# Antibody Fv variants against an Xre-type transcriptional regulator

The target is an Xre-type transcriptional regulator from the Rhizobium/Agrobacterium group.

Target sequence: MSRVKDDPSGNAVDVSTLKALSFQERLAIGLRRLKAERGLSNKDLAEQLGVSEAYMSQVTRAMRDVKLSTLDKMQREWNVIIEDLLRVTEDDLSRIEALKAHRGKKKAPETTS

Starting Fv, numbered sequentially along each chain: VH: QVQLVQSGAEVKKPGESVKVSCKASGYTFTEHFIHWVRQAPGQGLEWMGWINIAIGYIQYNEKFKGRVTITADKSTSTAYMELSSLRSEDTAVYYCARGKLALDYWGQGTTVTVSS VL: DIQMTQSPSSLSASVGDRVTITCKASQNVKSFLAWYQQKPGKAPKLLISSATSLQSGVPSRFSGSGSGTDFTLTISSLQPEDFATYFCQQSYSLPPTFGQGTKVEIK

Folding the sequences together gives this model.
Amino acid sequence: MSRVKDDPSGNAVDVSTLKALSFQERLAIGLRRLKAERGLSNKDLAEQLGVSEAYMSQVTRAMRDVKLSTLDKMQREWNVIIEDLLRVTEDDLSRIEALKAHRGKKKAPETTS
Amino acid sequence: QVQLVQSGAEVKKPGESVKVSCKASGYTFTEHFIHWVRQAPGQGLEWMGWINIAIGYIQYNEKFKGRVTITADKSTSTAYMELSSLRSEDTAVYYCARGKLALDYWGQGTTVTVSS
Amino acid sequence: DIQMTQSPSSLSASVGDRVTITCKASQNVKSFLAWYQQKPGKAPKLLISSATSLQSGVPSRFSGSGSGTDFTLTISSLQPEDFATYFCQQSYSLPPTFGQGTKVEIK
């Protein structure tokens, strides 16, 4: 029996990792988790939210700043608690790495051999 | 071709458990979810839960949480559903089905009869 | 849970008739709706996903329409193999829920 597993902070990433993540990045990580858990595409999420698929793609890549009213809509339409969606935990470490790798590719230098 | 083959019919007594298997073939097992849906005689369909095979994430219908256990074995491409503390009202045909939003392929069904 | 209510519960029709079955959701499910056909002793078969998308191999006499709360399955010219029970299913919100079914019988 482990009472520590029910502690809200028991699976938290360290503070320095959290401070390195913008809220756009935390939202992108949370959306990638939600998509995986529910088997949803960006098209599905966009339809639920009433936005374009291109908009959802930008949000899931942390390339778009969303309004607070959009967070309200996400909570209502996706039936999520926004604080839980934005909460990054150790279960998200691979999503953090995938997001960083994707954004790093935008500036990859051309090389010749 | 996609195929879901379920284990055979079961007759159980109240208080017992039943474990139904669902062997998938004809597609990459980890690319889809497996759902469990039951149908009591002359009744409609009732969703019990699903498993995302790729990541092991499971969602149960709250009605059955605590009595139903869904698992999968990637090495044998087989999903399982176990229902415990059986009651007579659990008498039904139990289906596994593949899909995420819509269920595009279904197993043949497993009849579970719970009688004293 | 989102309740799905089908109308009618049963109907009698002749071969060649146009058949319309309706499905009403207790709240907005956008286009997250599927239709299934089930024959006695058989598993359900997917006919339509996303309210209007015909599944591969399903005859074009089947069509789906609607969004939000009101949905319709239409069989434009009923064939002998279409006598079955039809179910709608929402996949917008957990748990996914099914309509109670509509039995289409031969007149």

Every structure and binding outcome here comes from computation, not experiment.

## Heavy-chain Lys100Leu

In the starting design, the first baseline, heavy-chain Lys100 of CDR-H3 rests against the target's loop residue Gly39. Leucine is predicted to weaken binding greatly. The variant cannot be placed reliably, which suggests that lysine's charge or flexibility matters at this acidic site.

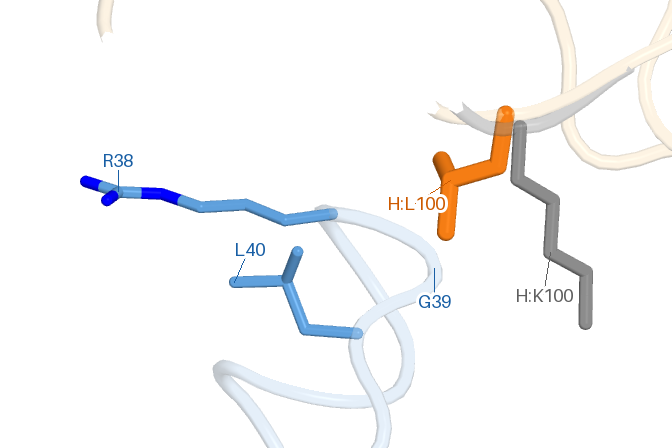
Heavy-chain Lys100Leu overlaid on the baseline pose, with the old side chain gray, the new one orange and target Arg38, Gly39 and Leu40 blue. Throughout, dashed lines are the polar contacts of just the one model drawn; a bond that most other predictions lack is treated as absent in the text.

## Heavy-chain Asn52Asp

Heavy-chain Asn52, in CDR-H2, hydrogen-bonds to the backbone of target Ala36. Aspartate underperforms badly in silico, leaving the binding mode uncertain. A likely reason is that its carboxylate cannot donate a hydrogen bond to a backbone carbonyl, as an amide can.

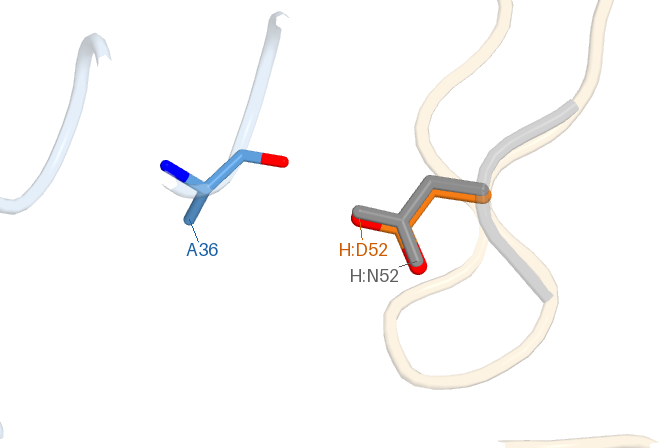
Heavy-chain Asn52Asp overlaid on the baseline pose, beside target Ala36.

## Light-chain Ser93Asn

Light-chain Ser93, in CDR-L3, has no consistent contact with the target. Asparagine is expected to help, and this variant becomes the baseline. The longer side chain grazes target Glu77 and Asn79, while the backbone of light-chain Tyr92 gains a hydrogen bond to target Gln48. The benefit may come from a better-seated loop.

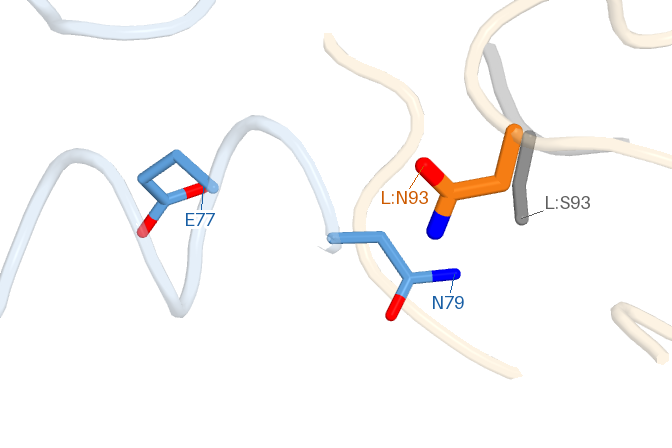
Light-chain Ser93Asn with target Glu77 and Asn79.

## Light-chain Phe32Leu

Light-chain Phe32, in CDR-L1, lies across Asp44, Glu47 and Gln48 on a target helix. Leucine is expected to hurt considerably. No dependable complex emerges, perhaps because a smaller, branched side chain cannot cover the helix face as the ring does.

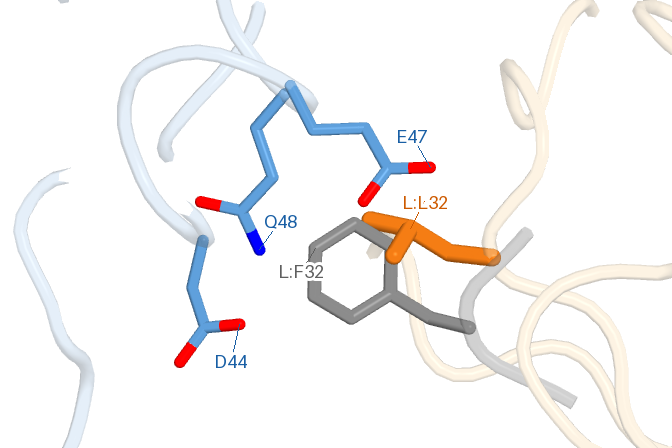
Light-chain Phe32Leu with target Asp44, Glu47 and Gln48.

## Light-chain Phe32Asp

Aspartate replaces the same ring against target Asp44, Glu47 and Gln48. Predicted binding falls sharply, and the Fv's position is unresolved. Repulsion between carboxylates probably compounds the lost packing.

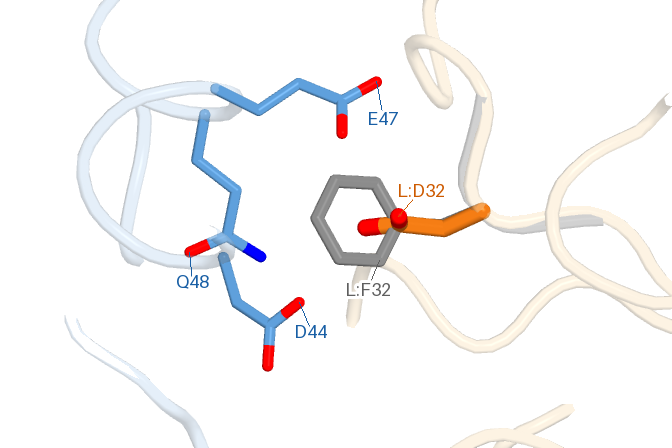
Light-chain Phe32Asp overlaid on the baseline pose, near target Asp44, Glu47 and Gln48.

## Heavy-chain Phe33Ile

Heavy-chain Phe33, in CDR-H1, covers target Glu37, Arg38 and Gly39, where a helix runs into a loop. The isoleucine variant falls far below the baseline in silico and has no trustworthy pose. Hydrophobicity alone seems insufficient, possibly because a flat ring fits better against the backbone around a glycine.

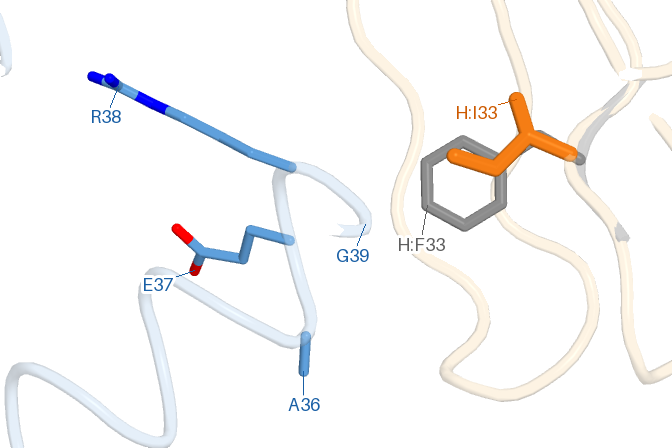
Heavy-chain Phe33Ile overlaid on the baseline pose, near target Ala36 through Gly39.

## Light-chain Phe32Asn

This mutation puts a neutral amide where light-chain Phe32 meets target Asp44, Glu47 and Gln48. It is predicted to weaken binding severely, with no clear docking geometry. Since hydrophobic, acidic and neutral polar replacements all fare poorly, losing the ring is the likely common cause.

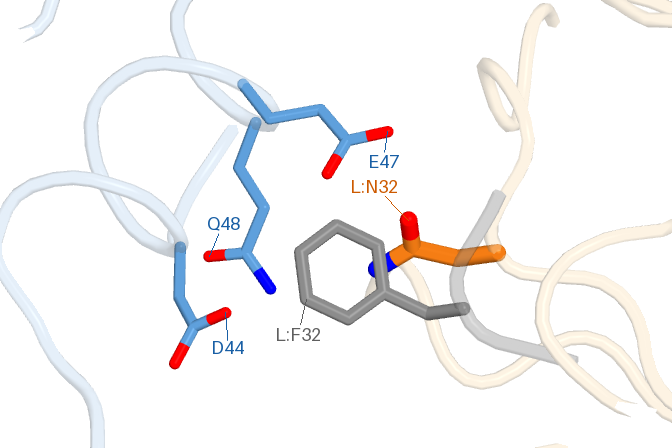
Light-chain Phe32Asn with target Asp44, Glu47 and Gln48.

## Heavy-chain Phe33Gln

Glutamine brings a flexible, polar side chain to heavy-chain Phe33's place over target Glu37, Arg38 and Gly39. The variant underperforms by a wide margin in silico. Its contacts cannot be assigned, but hydrogen-bonding capacity apparently does not make up for the ring's surface.

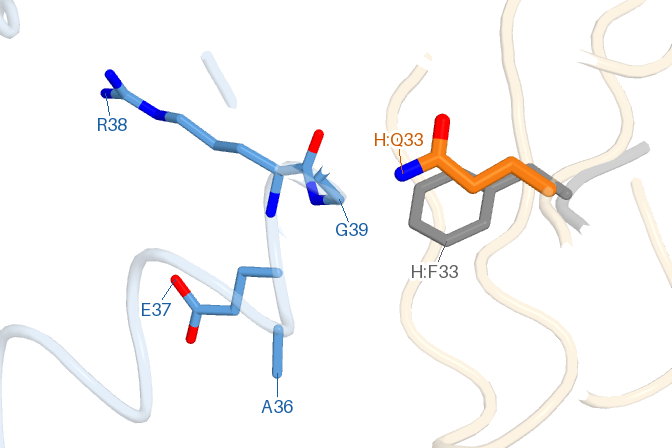
Heavy-chain Phe33Gln with target Ala36 through Gly39.

## Heavy-chain Phe33Tyr

Tyrosine keeps the ring that contacts target Glu37, Arg38 and Gly39 and adds a hydroxyl. The mutation is expected to hurt greatly, and the complex is poorly defined. The ring's tip may have no room for a hydroxyl, or may bury it without a partner.

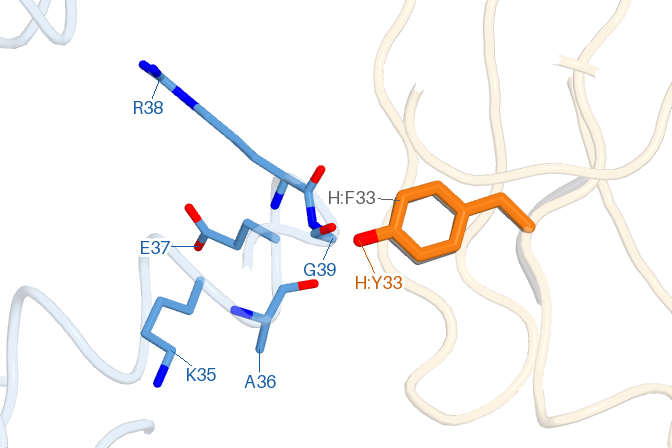
Heavy-chain Phe33Tyr overlaid on the baseline pose, near target Lys35 through Gly39.

## Heavy-chain Phe33Lys

Lysine introduces a positive charge where heavy-chain Phe33 touches target Glu37, Arg38 and Gly39. Much weaker binding is predicted, without a settled pose. Any attraction to Glu37 presumably cannot offset the loss of phenylalanine's fit.

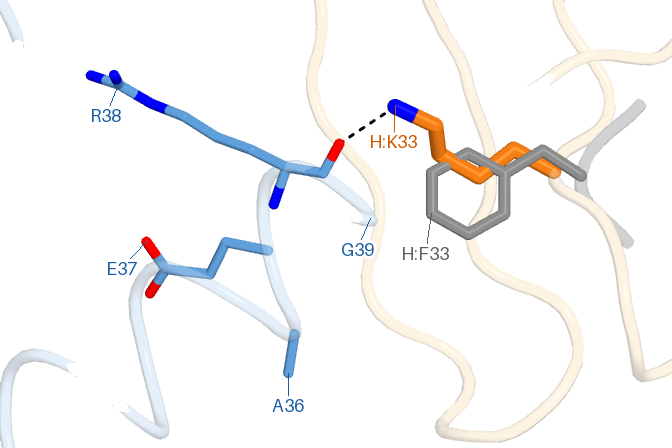
Heavy-chain Phe33Lys with target Ala36 through Gly39.

## Heavy-chain Trp50Tyr

Heavy-chain Trp50, in CDR-H2, leans on target Arg38. Tyrosine outperforms it in silico and joins light-chain Ser93Asn in the baseline. The Arg38 contact gives way to a hydrogen bond with the backbone of target Glu37. That bond may contribute, though simply shedding the bulky indole could explain the gain.

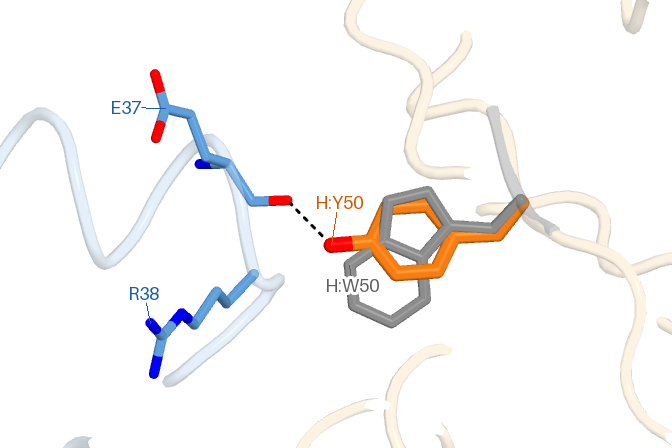
Heavy-chain Trp50Tyr with target Glu37 and Arg38.

## Heavy-chain Ile55Leu

Heavy-chain Ile55, also in CDR-H2, sits against target Ala36. Its isomer leucine is predicted to weaken binding, so isoleucine stays. Leucine still reaches Ala36, but light-chain Lys30 loses a hydrogen bond to the backbone of target Gln48. The altered branching may shift the whole Fv, although the local contacts do not explain the result.

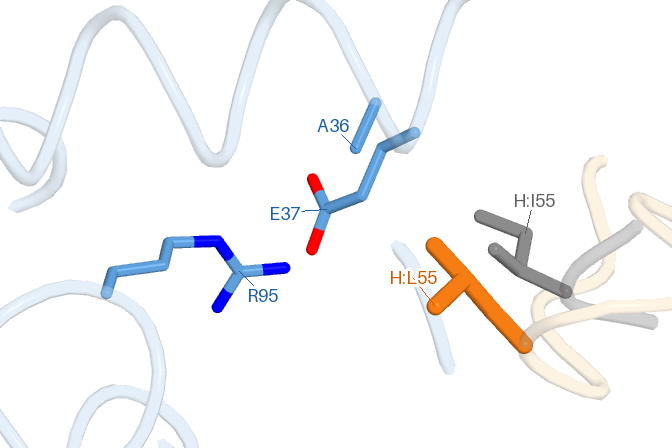
Heavy-chain Ile55Leu with target Ala36, Glu37 and Arg95.

## Light-chain Asn93Phe

Light-chain Asn93 only brushes target Glu77 and Asn79. With phenylalanine, predicted binding is essentially unchanged, and the baseline keeps asparagine. The ring finds no lasting contact, while light-chain Tyr92 trades a hydrogen bond from its own backbone to target Gln48 for one to the Gln48 backbone. These changes may roughly cancel.

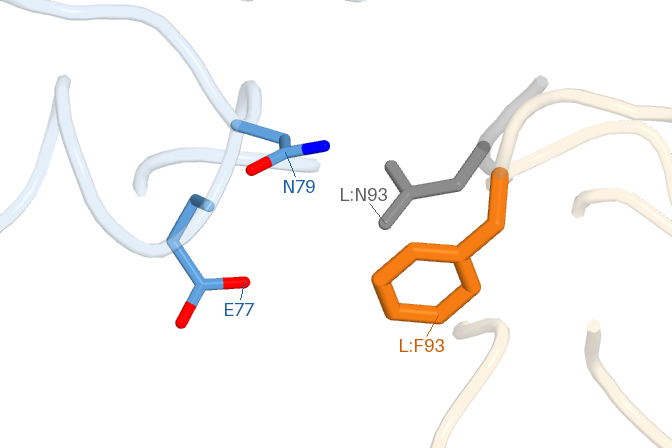
Light-chain Asn93Phe with target Glu77 and Asn79.

## Heavy-chain Lys100Ile

Isoleucine replaces the CDR-H3 lysine that lies against target Gly39. In silico, the variant underperforms heavily and lacks a credible pose. As with leucine, a shorter, uncharged side chain seems unable to supply lysine's reach or electrostatic attraction.

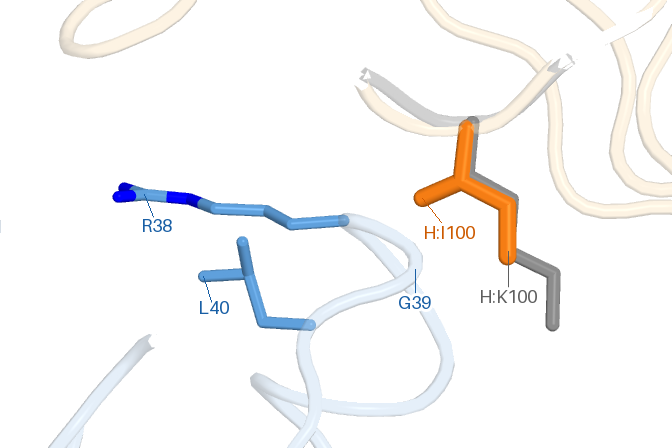
Heavy-chain Lys100Ile overlaid on the baseline pose, near target Arg38, Gly39 and Leu40.

## Light-chain Leu94Pro

Light-chain Leu94, in CDR-L3, makes no sustained contact with the target. Proline is predicted to strengthen binding and enters the baseline. It nestles against target Arg38, while light-chain Tyr92 and Asn93 gain hydrogen bonds to the backbones of target Gln48 and Glu77, respectively. Proline restricts backbone motion, so it plausibly holds the loop in a shape that suits its neighbours.

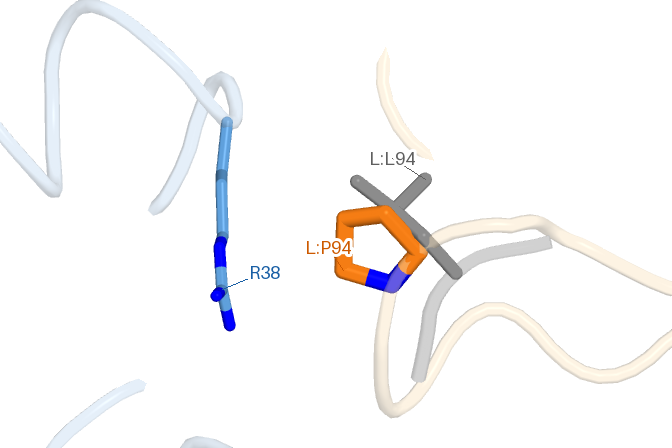
Light-chain Leu94Pro with target Arg38.

## Heavy-chain Phe33Leu

Leucine, which branches at the same carbon as phenylalanine, replaces the ring over target Glu37, Arg38 and Gly39. It is expected to hurt substantially, and no reliable arrangement is found. Together, the variants here suggest a need for phenylalanine's particular size and flatness.

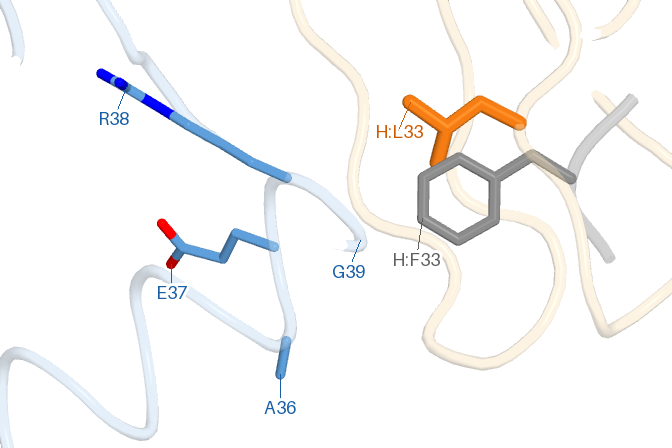
Heavy-chain Phe33Leu with target Ala36 through Gly39.

## Light-chain Asn93Gly

Light-chain Asn93 now hydrogen-bonds to the backbone of target Glu77 and rests against target Asn79. Glycine is predicted to weaken binding sharply. The position no longer engages the target, and the loop may also loosen. Phenylalanine lacks contacts here too, so its tolerance may reflect a less flexible backbone, or the smaller role of Asn93 before light-chain Leu94Pro.

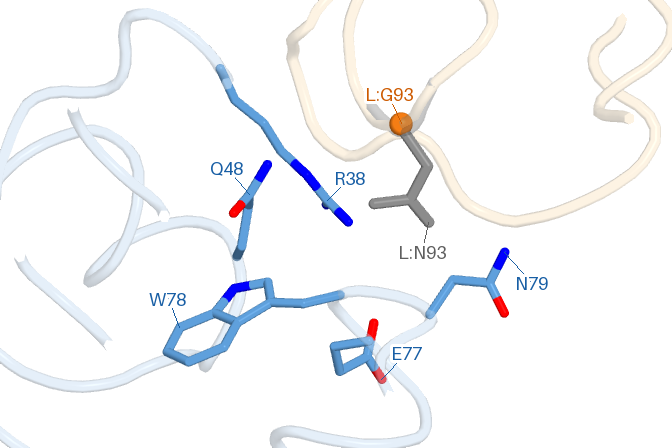
Light-chain Asn93Gly with target Arg38, Gln48, Glu77, Trp78 and Asn79.

## Heavy-chain Tyr50Ile

Heavy-chain Tyr50 hydrogen-bonds to the backbone of target Glu37. Isoleucine performs about equally in silico, and tyrosine remains in the baseline. Isoleucine makes no persistent target contact, so the bond appears dispensable. The earlier gain here may owe more to removing tryptophan.

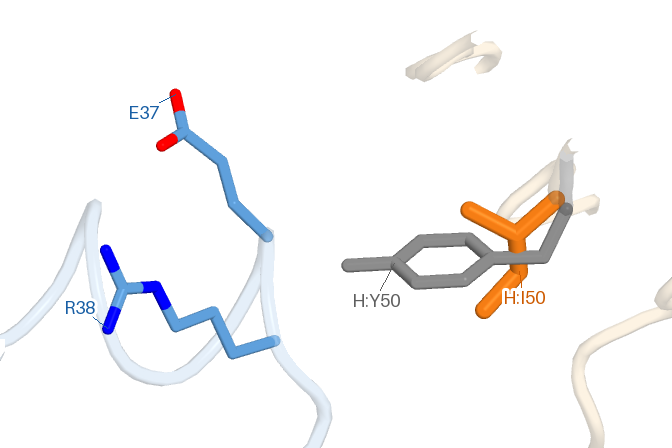
Heavy-chain Tyr50Ile with target Glu37 and Arg38.

## Heavy-chain Trp50Tyr + light-chain Ser93Asn + light-chain Leu94Pro

The best design overall carries these three mutations. It far outperforms the starting Fv in silico, and its interface is predicted with confidence.

Final sequence: VH: QVQLVQSGAEVKKPGESVKVSCKASGYTFTEHFIHWVRQAPGQGLEWMGYINIAIGYIQYNEKFKGRVTITADKSTSTAYMELSSLRSEDTAVYYCARGKLALDYWGQGTTVTVSS VL: DIQMTQSPSSLSASVGDRVTITCKASQNVKSFLAWYQQKPGKAPKLLISSATSLQSGVPSRFSGSGSGTDFTLTISSLQPEDFATYFCQQSYNPPPTFGQGTKVEIK

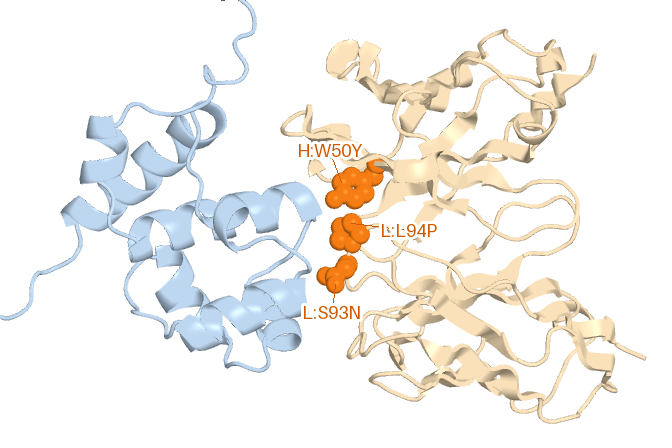
The whole final complex, with the target pale blue, the Fv pale orange and the side chains that differ from the start as orange spheres.

## What the predictions favor

The heavy chain holds target Ala36 through Leu40. Here the predictions favor an unsubstituted phenyl ring at heavy-chain position 33, a hydrogen-bonding amide at 52, isoleucine over leucine at 55 and lysine at 100. Heavy-chain position 50 appears to prefer something smaller than tryptophan, with tyrosine and isoleucine comparable. Heavy-chain Tyr57 and Leu101 contact target Glu37 and Leu40, respectively, but no variant tests them.

The light chain holds target Asp44, Glu47 and Gln48 and reaches Glu77 and Asn79. The predictions favor phenylalanine at light-chain position 32, and asparagine at 93 beside a rigid proline at 94. Among the untested light-chain residues, Ser31 hydrogen-bonds to target Glu47, Tyr92 bonds to target Gln48 and Glu77, and Lys30 forms a salt bridge with target Glu77.

The changes to avoid, all with large predicted losses, are replacing either interface phenylalanine, turning heavy-chain Asn52 into an acid, swapping heavy-chain Lys100 for a branched hydrophobic residue and putting glycine at light-chain position 93.